Substitutions in a nanobody against a Polynucleobacter HTH domain-containing protein

The target is an HTH domain-containing protein from an unclassified Polynucleobacter, or possibly one domain of it: MATIIDAALTVLKTANKPLSADEIYVEICKSQLFEFKSQDPKAILKAQLRKNCLGFTGKSAAETPRLKQLIDKTFQIL

The starting nanobody, numbered sequentially along its chain, is: QVQLVESGGGLVQAGGSLRLSCAASGFTFGINVMGWYRQAPGKEREFVAAIYVRVPFSYYADSVKGRFTISRDNAKNTVYLQMNSLKPEDTAVYYCAVLHIPDDDDGDDYIYWGQGTQVTVSS

Predicted starting complex, target first:
């Protein structure tokens, strides 16, 4: 079963360039990589992306981050 | 109140060097990516260099890689851009930028901008 982060990593790997959270969301839905069941799926995605970014110290930060957020707010695979 | 104060701009001949500074204040907590953008007359603002405050990671636009070095002094909340081997095409207003990433689930990340400092490279 693919996670939201697994779906995001697949999108980023295919694009081979940094993408915004909105662009990642559109591609996950377009490619049917994850089925969101939330009333606010973009918010869920953004929270998951942030928790997996290098340097994040908030609640539930991933022990092994797999992403980085660039200064323009886009995301890229570590 | 978040404030970004740039300094170090000026006029320099091609091949010369300048060092820009950006002192940030008003941040209490959070994850910050600090960096520099530049804008030449009639052109869009473009990325130059960025550095993470909490981890040893920095990155550069291809056009400046090898010539510019970004560094930080966390005790002073200051980031520096050492610009060597300057070219006329480096002429621009240089803006300090800080991406603030809140450490909660509902906060939005936000980019703060400085006022800019002029760099002019004459041939």
């Amino acid at each position: 079963m693919a996670t939201i982060i697994d779906a995001a990593l697949t999108v980023l790997k295919t694009a081979n360039k940094p993408l915004s959270a909105d662009e990642i969301y559109v591609e996950i839905c377009k490619s049917q990589l994850f089925e969101f069941k939330s009333q606010d799926p973009k918010a869920i995605l953004k929270a998951q992306l942030r928790k997996n970014c290098l340097g994040f110290t908030g609640k539930s930060a991933a022990e092994t981050p797999r992403l980085k957020q660039l200064i323009d707010k886009t995301f890229q695979i570590l | 109140q978040v404030q970004l104060v740039e300094s170090g701009g000026g006029l320099v001949q091609a091949g010369g060097s300048l060092r820009l500074s950006c002192a940030a204040s008003g941040f209490t907590f959070g994850i910050n990516v600090m960096g520099w953008y530049r804008q030449a007359p009639g052109k869009e603002r473009e990325f130059v260099a960025a550095i993470y405050v909490r981890v040893p990671f920095s990155y550069y636009a291809d056009s400046v890689k090898g010539r510019f070095t970004i560094s930080r002094d966390n005790a002073k909340n200051t980031v520096y851009l050492q610009m060597n081997s300057l070219k006329p095409e480096d002429t621009a207003v240089y803006y300090c930028a800080v991406l603030h990433i809140p450490d909660d689930d509902d906060g939005d990340d936000y980019i703060y901008w400085g006022q800019g400092t002029q760099v002019t490279v004459s041939s």

All structures and outcomes here are computed rather than measured, so each verdict on binding is a prediction drawn from a modeled interface.

What does V33->N do in the nanobody's CDR1? It comes out far behind the starting design in the prediction. Valine rests against the target's I71, whereas the asparagine variant cannot be placed on the target with confidence. A short polar side chain may be a poor partner for that hydrophobic residue, but there is no reliable pose to confirm it.

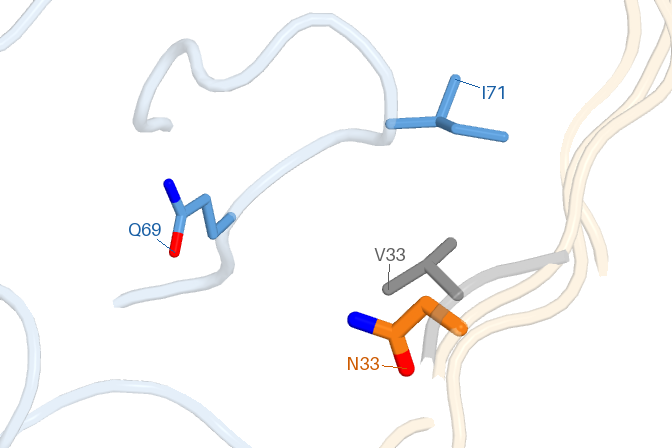
V33->N overlaid on the starting pose, with the old side chain gray, the new one orange, and target residues Q69 and I71 blue. Throughout, dashed lines are the polar contacts of just the one model drawn; the discussion ignores those that don't recur across predictions.

How does L99->F, in CDR3, fare? This substitution also falls far behind in the prediction. Leucine lies against the target's Q69, I71 and K73, and with phenylalanine no dependable pose emerges. The larger, rigid ring may not fit the space that leucine fills.

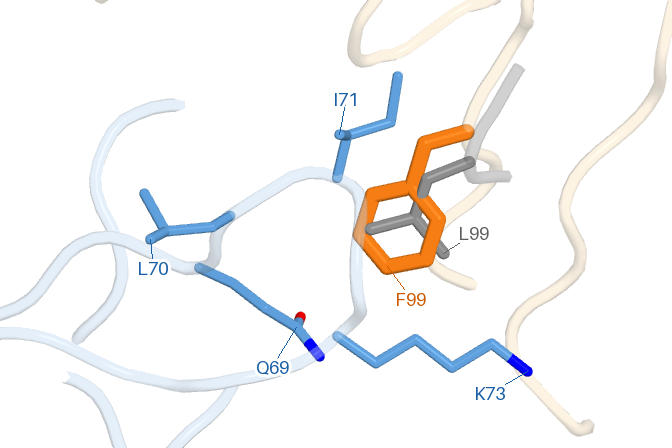
L99->F beside target residues Q69, L70, I71 and K73.

Does adding a negative charge to CDR3 with G107->D matter? The prediction is about level, so the starting design remains the incumbent, the best so far. Both residues hydrogen-bond to the target's R50 through their own backbone, and the added carboxylate finds no partner.

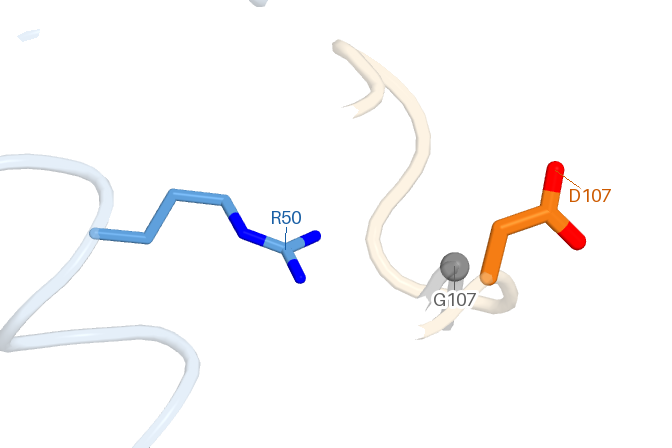
G107->D beside target residue R50.

What happens with V33->Q in CDR1? Glutamine comes out ahead in the prediction and is carried forward. It keeps valine's contact with the target's I71 and adds hydrogen bonds to the backbone of Q69 and I71, although the binder's I101 loses touch with Q69. Glutamine is one methylene longer than asparagine, which plausibly lets its amide reach the backbone while its carbon chain still covers I71.

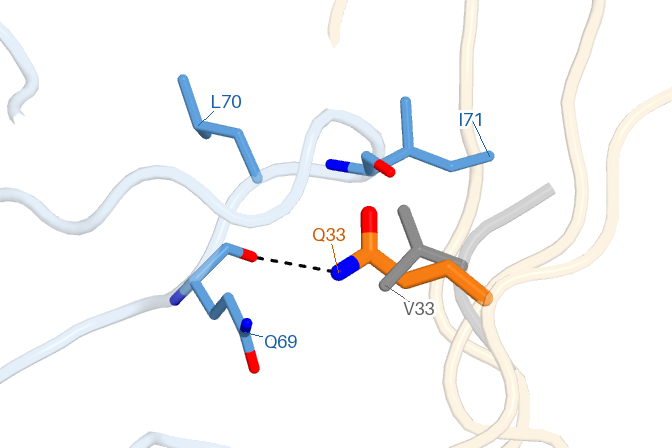
V33->Q with target residues Q69, L70 and I71.

How does the new incumbent respond to Y59->L in CDR2? The variant lands far behind in the prediction. Tyrosine leans on the target's L70 and hydrogen-bonds to the backbone of I71, while leucine touches K68 instead. Other contacts shift too: the binder's Q33 loses its hydrogen bond to I71 and F47 loses its contact there. Gains such as a bond from the binder's Y37 to the backbone of the target's D72 apparently do not make up for this.

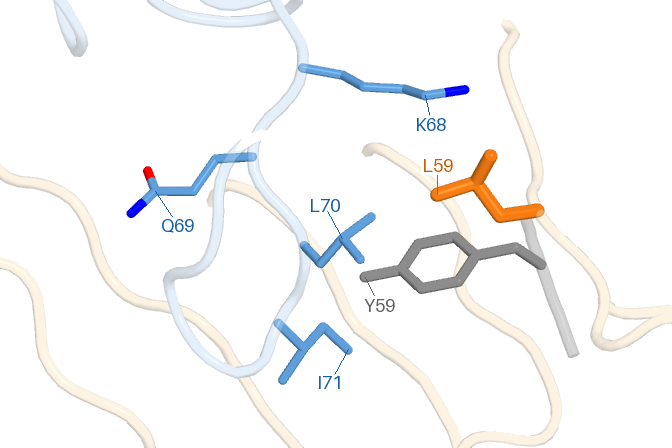
Y59->L with target residues K68, Q69, L70 and I71.

What comes of D109->W in CDR3? The prediction puts it far behind the incumbent. Aspartate hydrogen-bonds to the target's Q69, lies against K73 and bonds to K73 through its own backbone. Tryptophan spreads over the target's K46, R50, Q69, K73 and F75 without those bonds, and the binder's D105 loses a salt bridge to the target's K51. This positively charged patch seems to suit a small acid better than a broad aromatic surface.

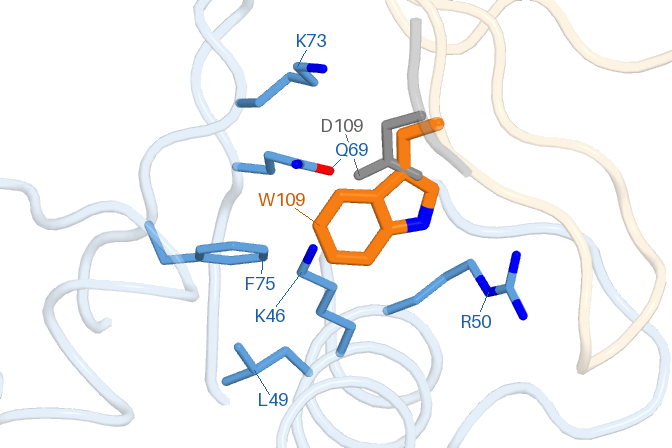
D109->W among target residues K46, L49, R50, Q69, K73 and F75.

Where does I101->V, in CDR3, leave the design? It comes out ahead in the prediction, and the incumbent now carries both Q33 and V101. Valine touches the target's R50 and F56, just as isoleucine does going into this round. The smaller side chain may settle more easily, but the contacts do not explain the gain.

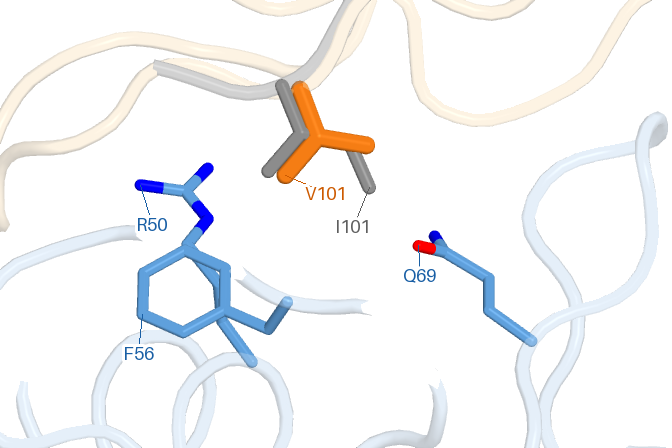
I101->V with target residues R50, F56 and Q69.

What is the effect of D109->S in CDR3? Serine comes out behind in the prediction. It preserves the bond from its own backbone to the target's K73, but gives up aspartate's salt bridge with R50, hydrogen bond to Q69 and packing against K73. Taken with the tryptophan round, this suggests that the carboxylate itself matters here.

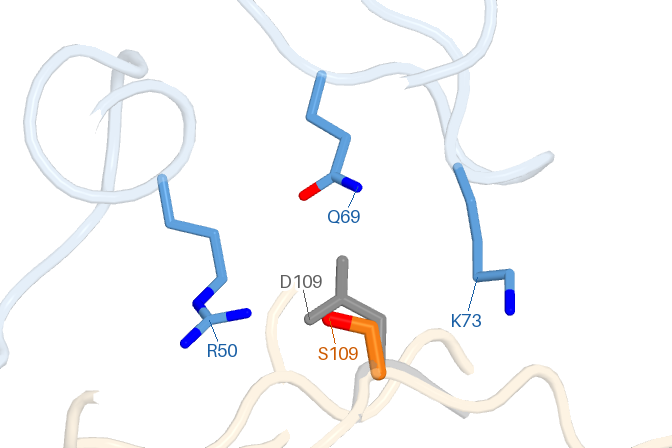
D109->S with target residues R50, Q69 and K73.

How does Q33->T in CDR1 compare with the incumbent? In the prediction it falls behind. Threonine still touches the target's I71, but the hydrogen bonds to the backbone of Q69 and I71 disappear. Its hydroxyl probably sits too close to the binder's main chain to span the gap.

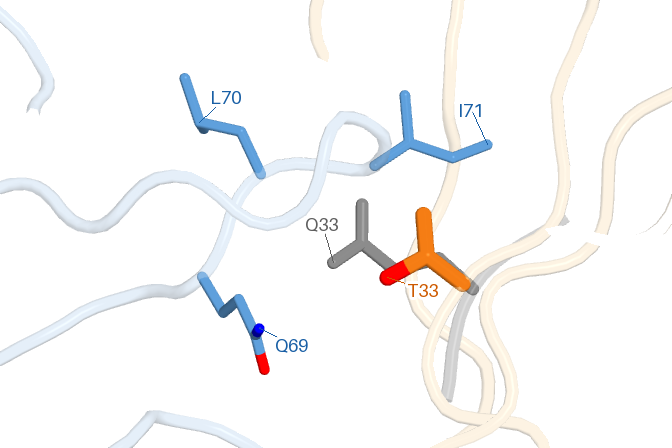
Q33->T beside target residues Q69, L70 and I71.

What does Y59->I do in CDR2? It finishes far behind in the prediction. Isoleucine only grazes the target's L70 and has no hydroxyl to offer the backbone of I71. As with leucine, being hydrophobic appears insufficient without tyrosine's reach and polar tip.

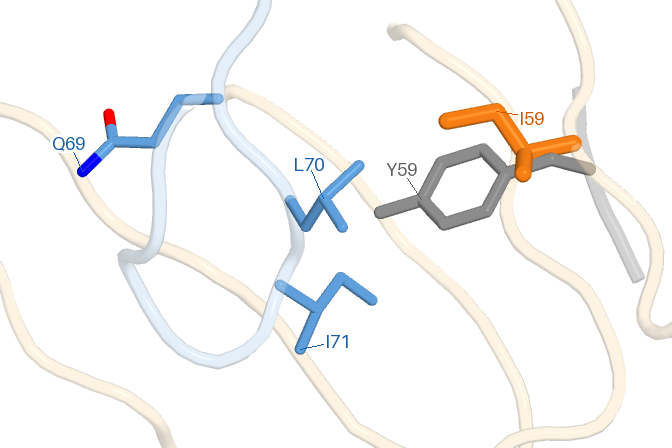
Y59->I beside target residues Q69, L70 and I71.

How does CDR3 take G107->F? The variant comes out behind in the prediction. The bond from this residue's backbone to the target's R50 survives, so the contacts leave the result unexplained. Since aspartate is tolerated here in an earlier round, a bulky ring with nothing to cover is a likelier cause than a strict need for glycine.

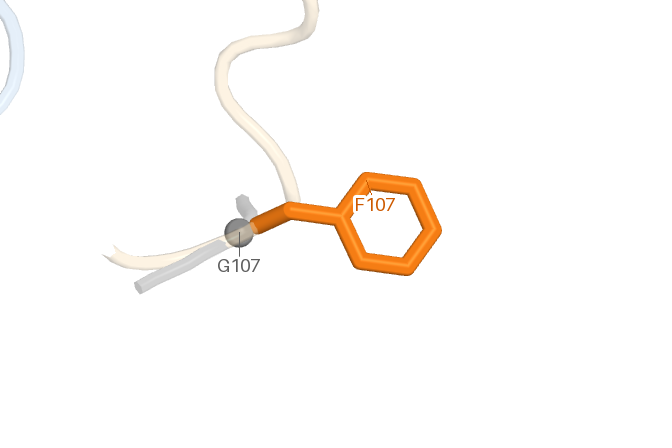
G107->F, with no target residue near enough to be drawn.

What if Q33->V restores the original CDR1 residue, now alongside V101? The prediction places it behind the incumbent. Valine keeps the contact with the target's I71, but its side chain cannot hydrogen-bond to the backbone of Q69 or I71. Glutamine's predicted advantage therefore holds with either isoleucine or valine at binder position 101.

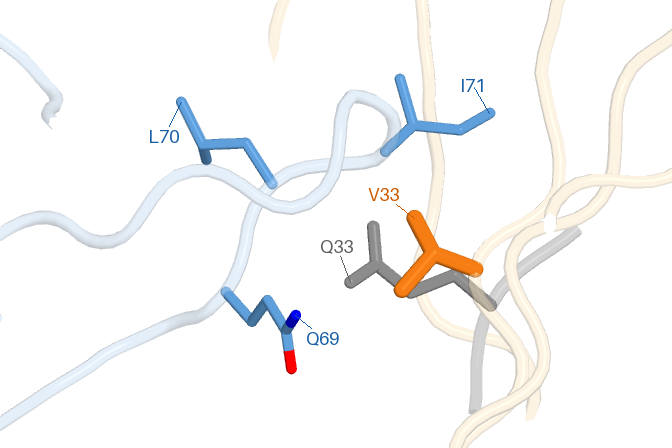
Q33->V with target residues Q69, L70 and I71.

What follows from Y59->G in CDR2? Glycine comes out far behind in the prediction. Tyrosine's contacts with the target's L70 and I71 are gone, and the nanobody adopts a different pose in which G59 merely brushes the target's L54. The tyrosine may thus help set the orientation of the whole binder.

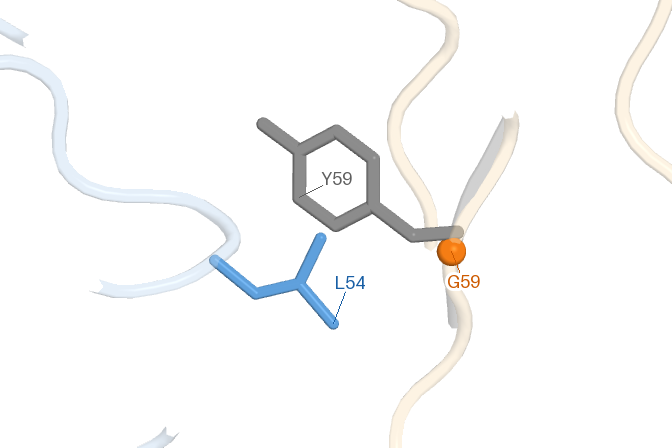
Y59->G near target residue L54, with the incumbent overlaid on the variant's pose.

Does D105->N in CDR3 make a difference? It runs about even in the prediction, and the incumbent stays. Aspartate touches the target's A47 and forms a salt bridge with K51, both in a helix, whereas asparagine makes only glancing contact with R50. That salt bridge seems to contribute little, perhaps because water competes well for the charges.

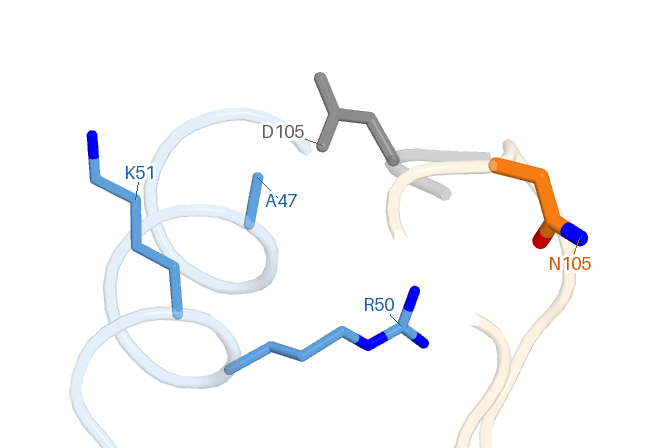
D105->N with target residues A47, R50 and K51.

How does L99->H in CDR3 turn out? Histidine ends up behind in the prediction. The incumbent's leucine contacts the target's Q69 and I71, but histidine keeps only Q69, and the binder's D109 loses its salt bridge to the target's R50. The more polar ring probably covers I71 poorly and may disturb the rest of the loop.

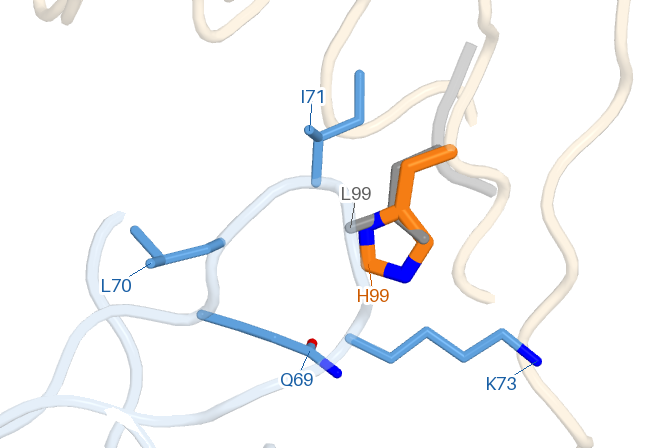
L99->H among target residues Q69, L70, I71 and K73.

What does I111->V change in CDR3? It comes out neither ahead nor behind in the prediction, so isoleucine is retained. Valine stays against the target's K73 and lets go of D72, which suggests that the D72 contact is dispensable.

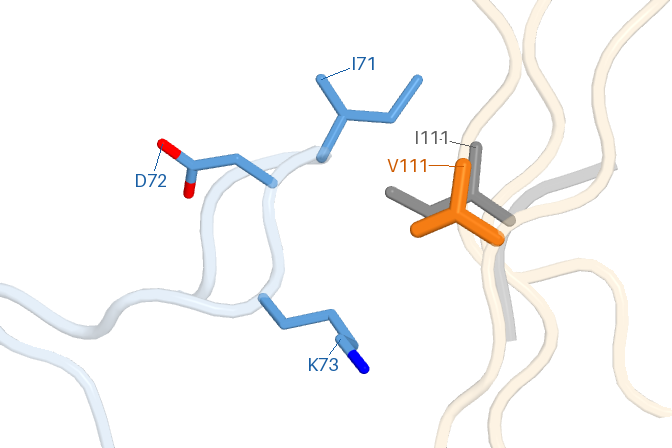
I111->V beside target residues I71, D72 and K73.

Where does L99->Y in CDR3 stand? The prediction has it far behind the incumbent. Tyrosine keeps leucine's contacts with the target's Q69 and I71, reaches K73 and hydrogen-bonds to Q69. However, the binder's D109 trades its bonds to R50 and Q69 for a salt bridge with K73, its I111 leaves the target's D72, and its D105 gains a bond to the target's S60. With phenylalanine and histidine also trailing, a reasonable inference is that a ring here upsets the arrangement of CDR3, even when it makes contacts of its own.

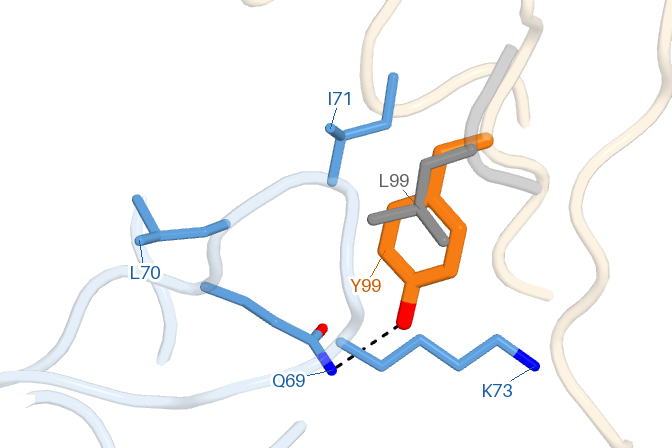
L99->Y among target residues Q69, L70, I71 and K73.

The best design overall carries V33->Q and I101->V. It comes out far ahead of the start in the prediction, with moderate confidence in its modeled interface. Its sequence is: QVQLVESGGGLVQAGGSLRLSCAASGFTFGINQMGWYRQAPGKEREFVAAIYVRVPFSYYADSVKGRFTISRDNAKNTVYLQMNSLKPEDTAVYYCAVLHVPDDDDGDDYIYWGQGTQVTVSS

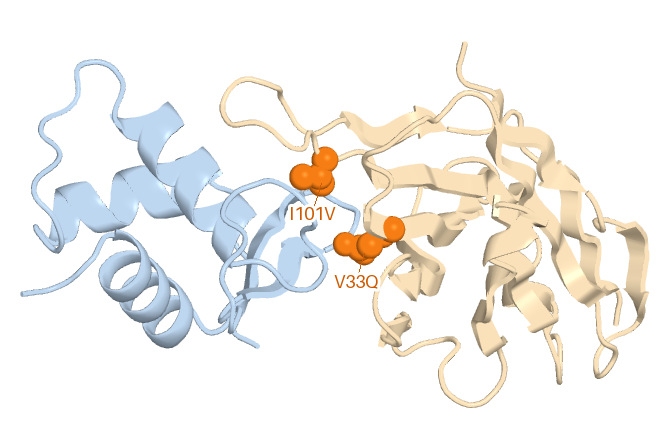
The whole final complex, with the target pale blue, the binder pale orange, and the changed side chains Q33 and V101 as orange spheres.

The predictions favor a binder that surrounds the target's I71 with nonpolar surface and hydrogen-bonds to the backbone from Q69 to I71. The binder's Y37, F47, A50 and L99 supply that surface and Y52 bonds to the backbone, though of these only L99 is tested by substitution. Binder position 33 does best with glutamine, which both packs and reaches the backbone. Position 59 favors tyrosine, with its ring and hydroxyl, and position 99 favors aliphatic leucine.

Toward the target's R50 and K73, the predictions favor aspartate at binder position 109, valine over isoleucine at 101, and glycine or aspartate at 107, while 105 and 111 tolerate the conservative changes tried. They argue against shorter side chains at 33, aliphatic residues or glycine at 59, rings at 99 or 107, and removing the carboxylate at 109.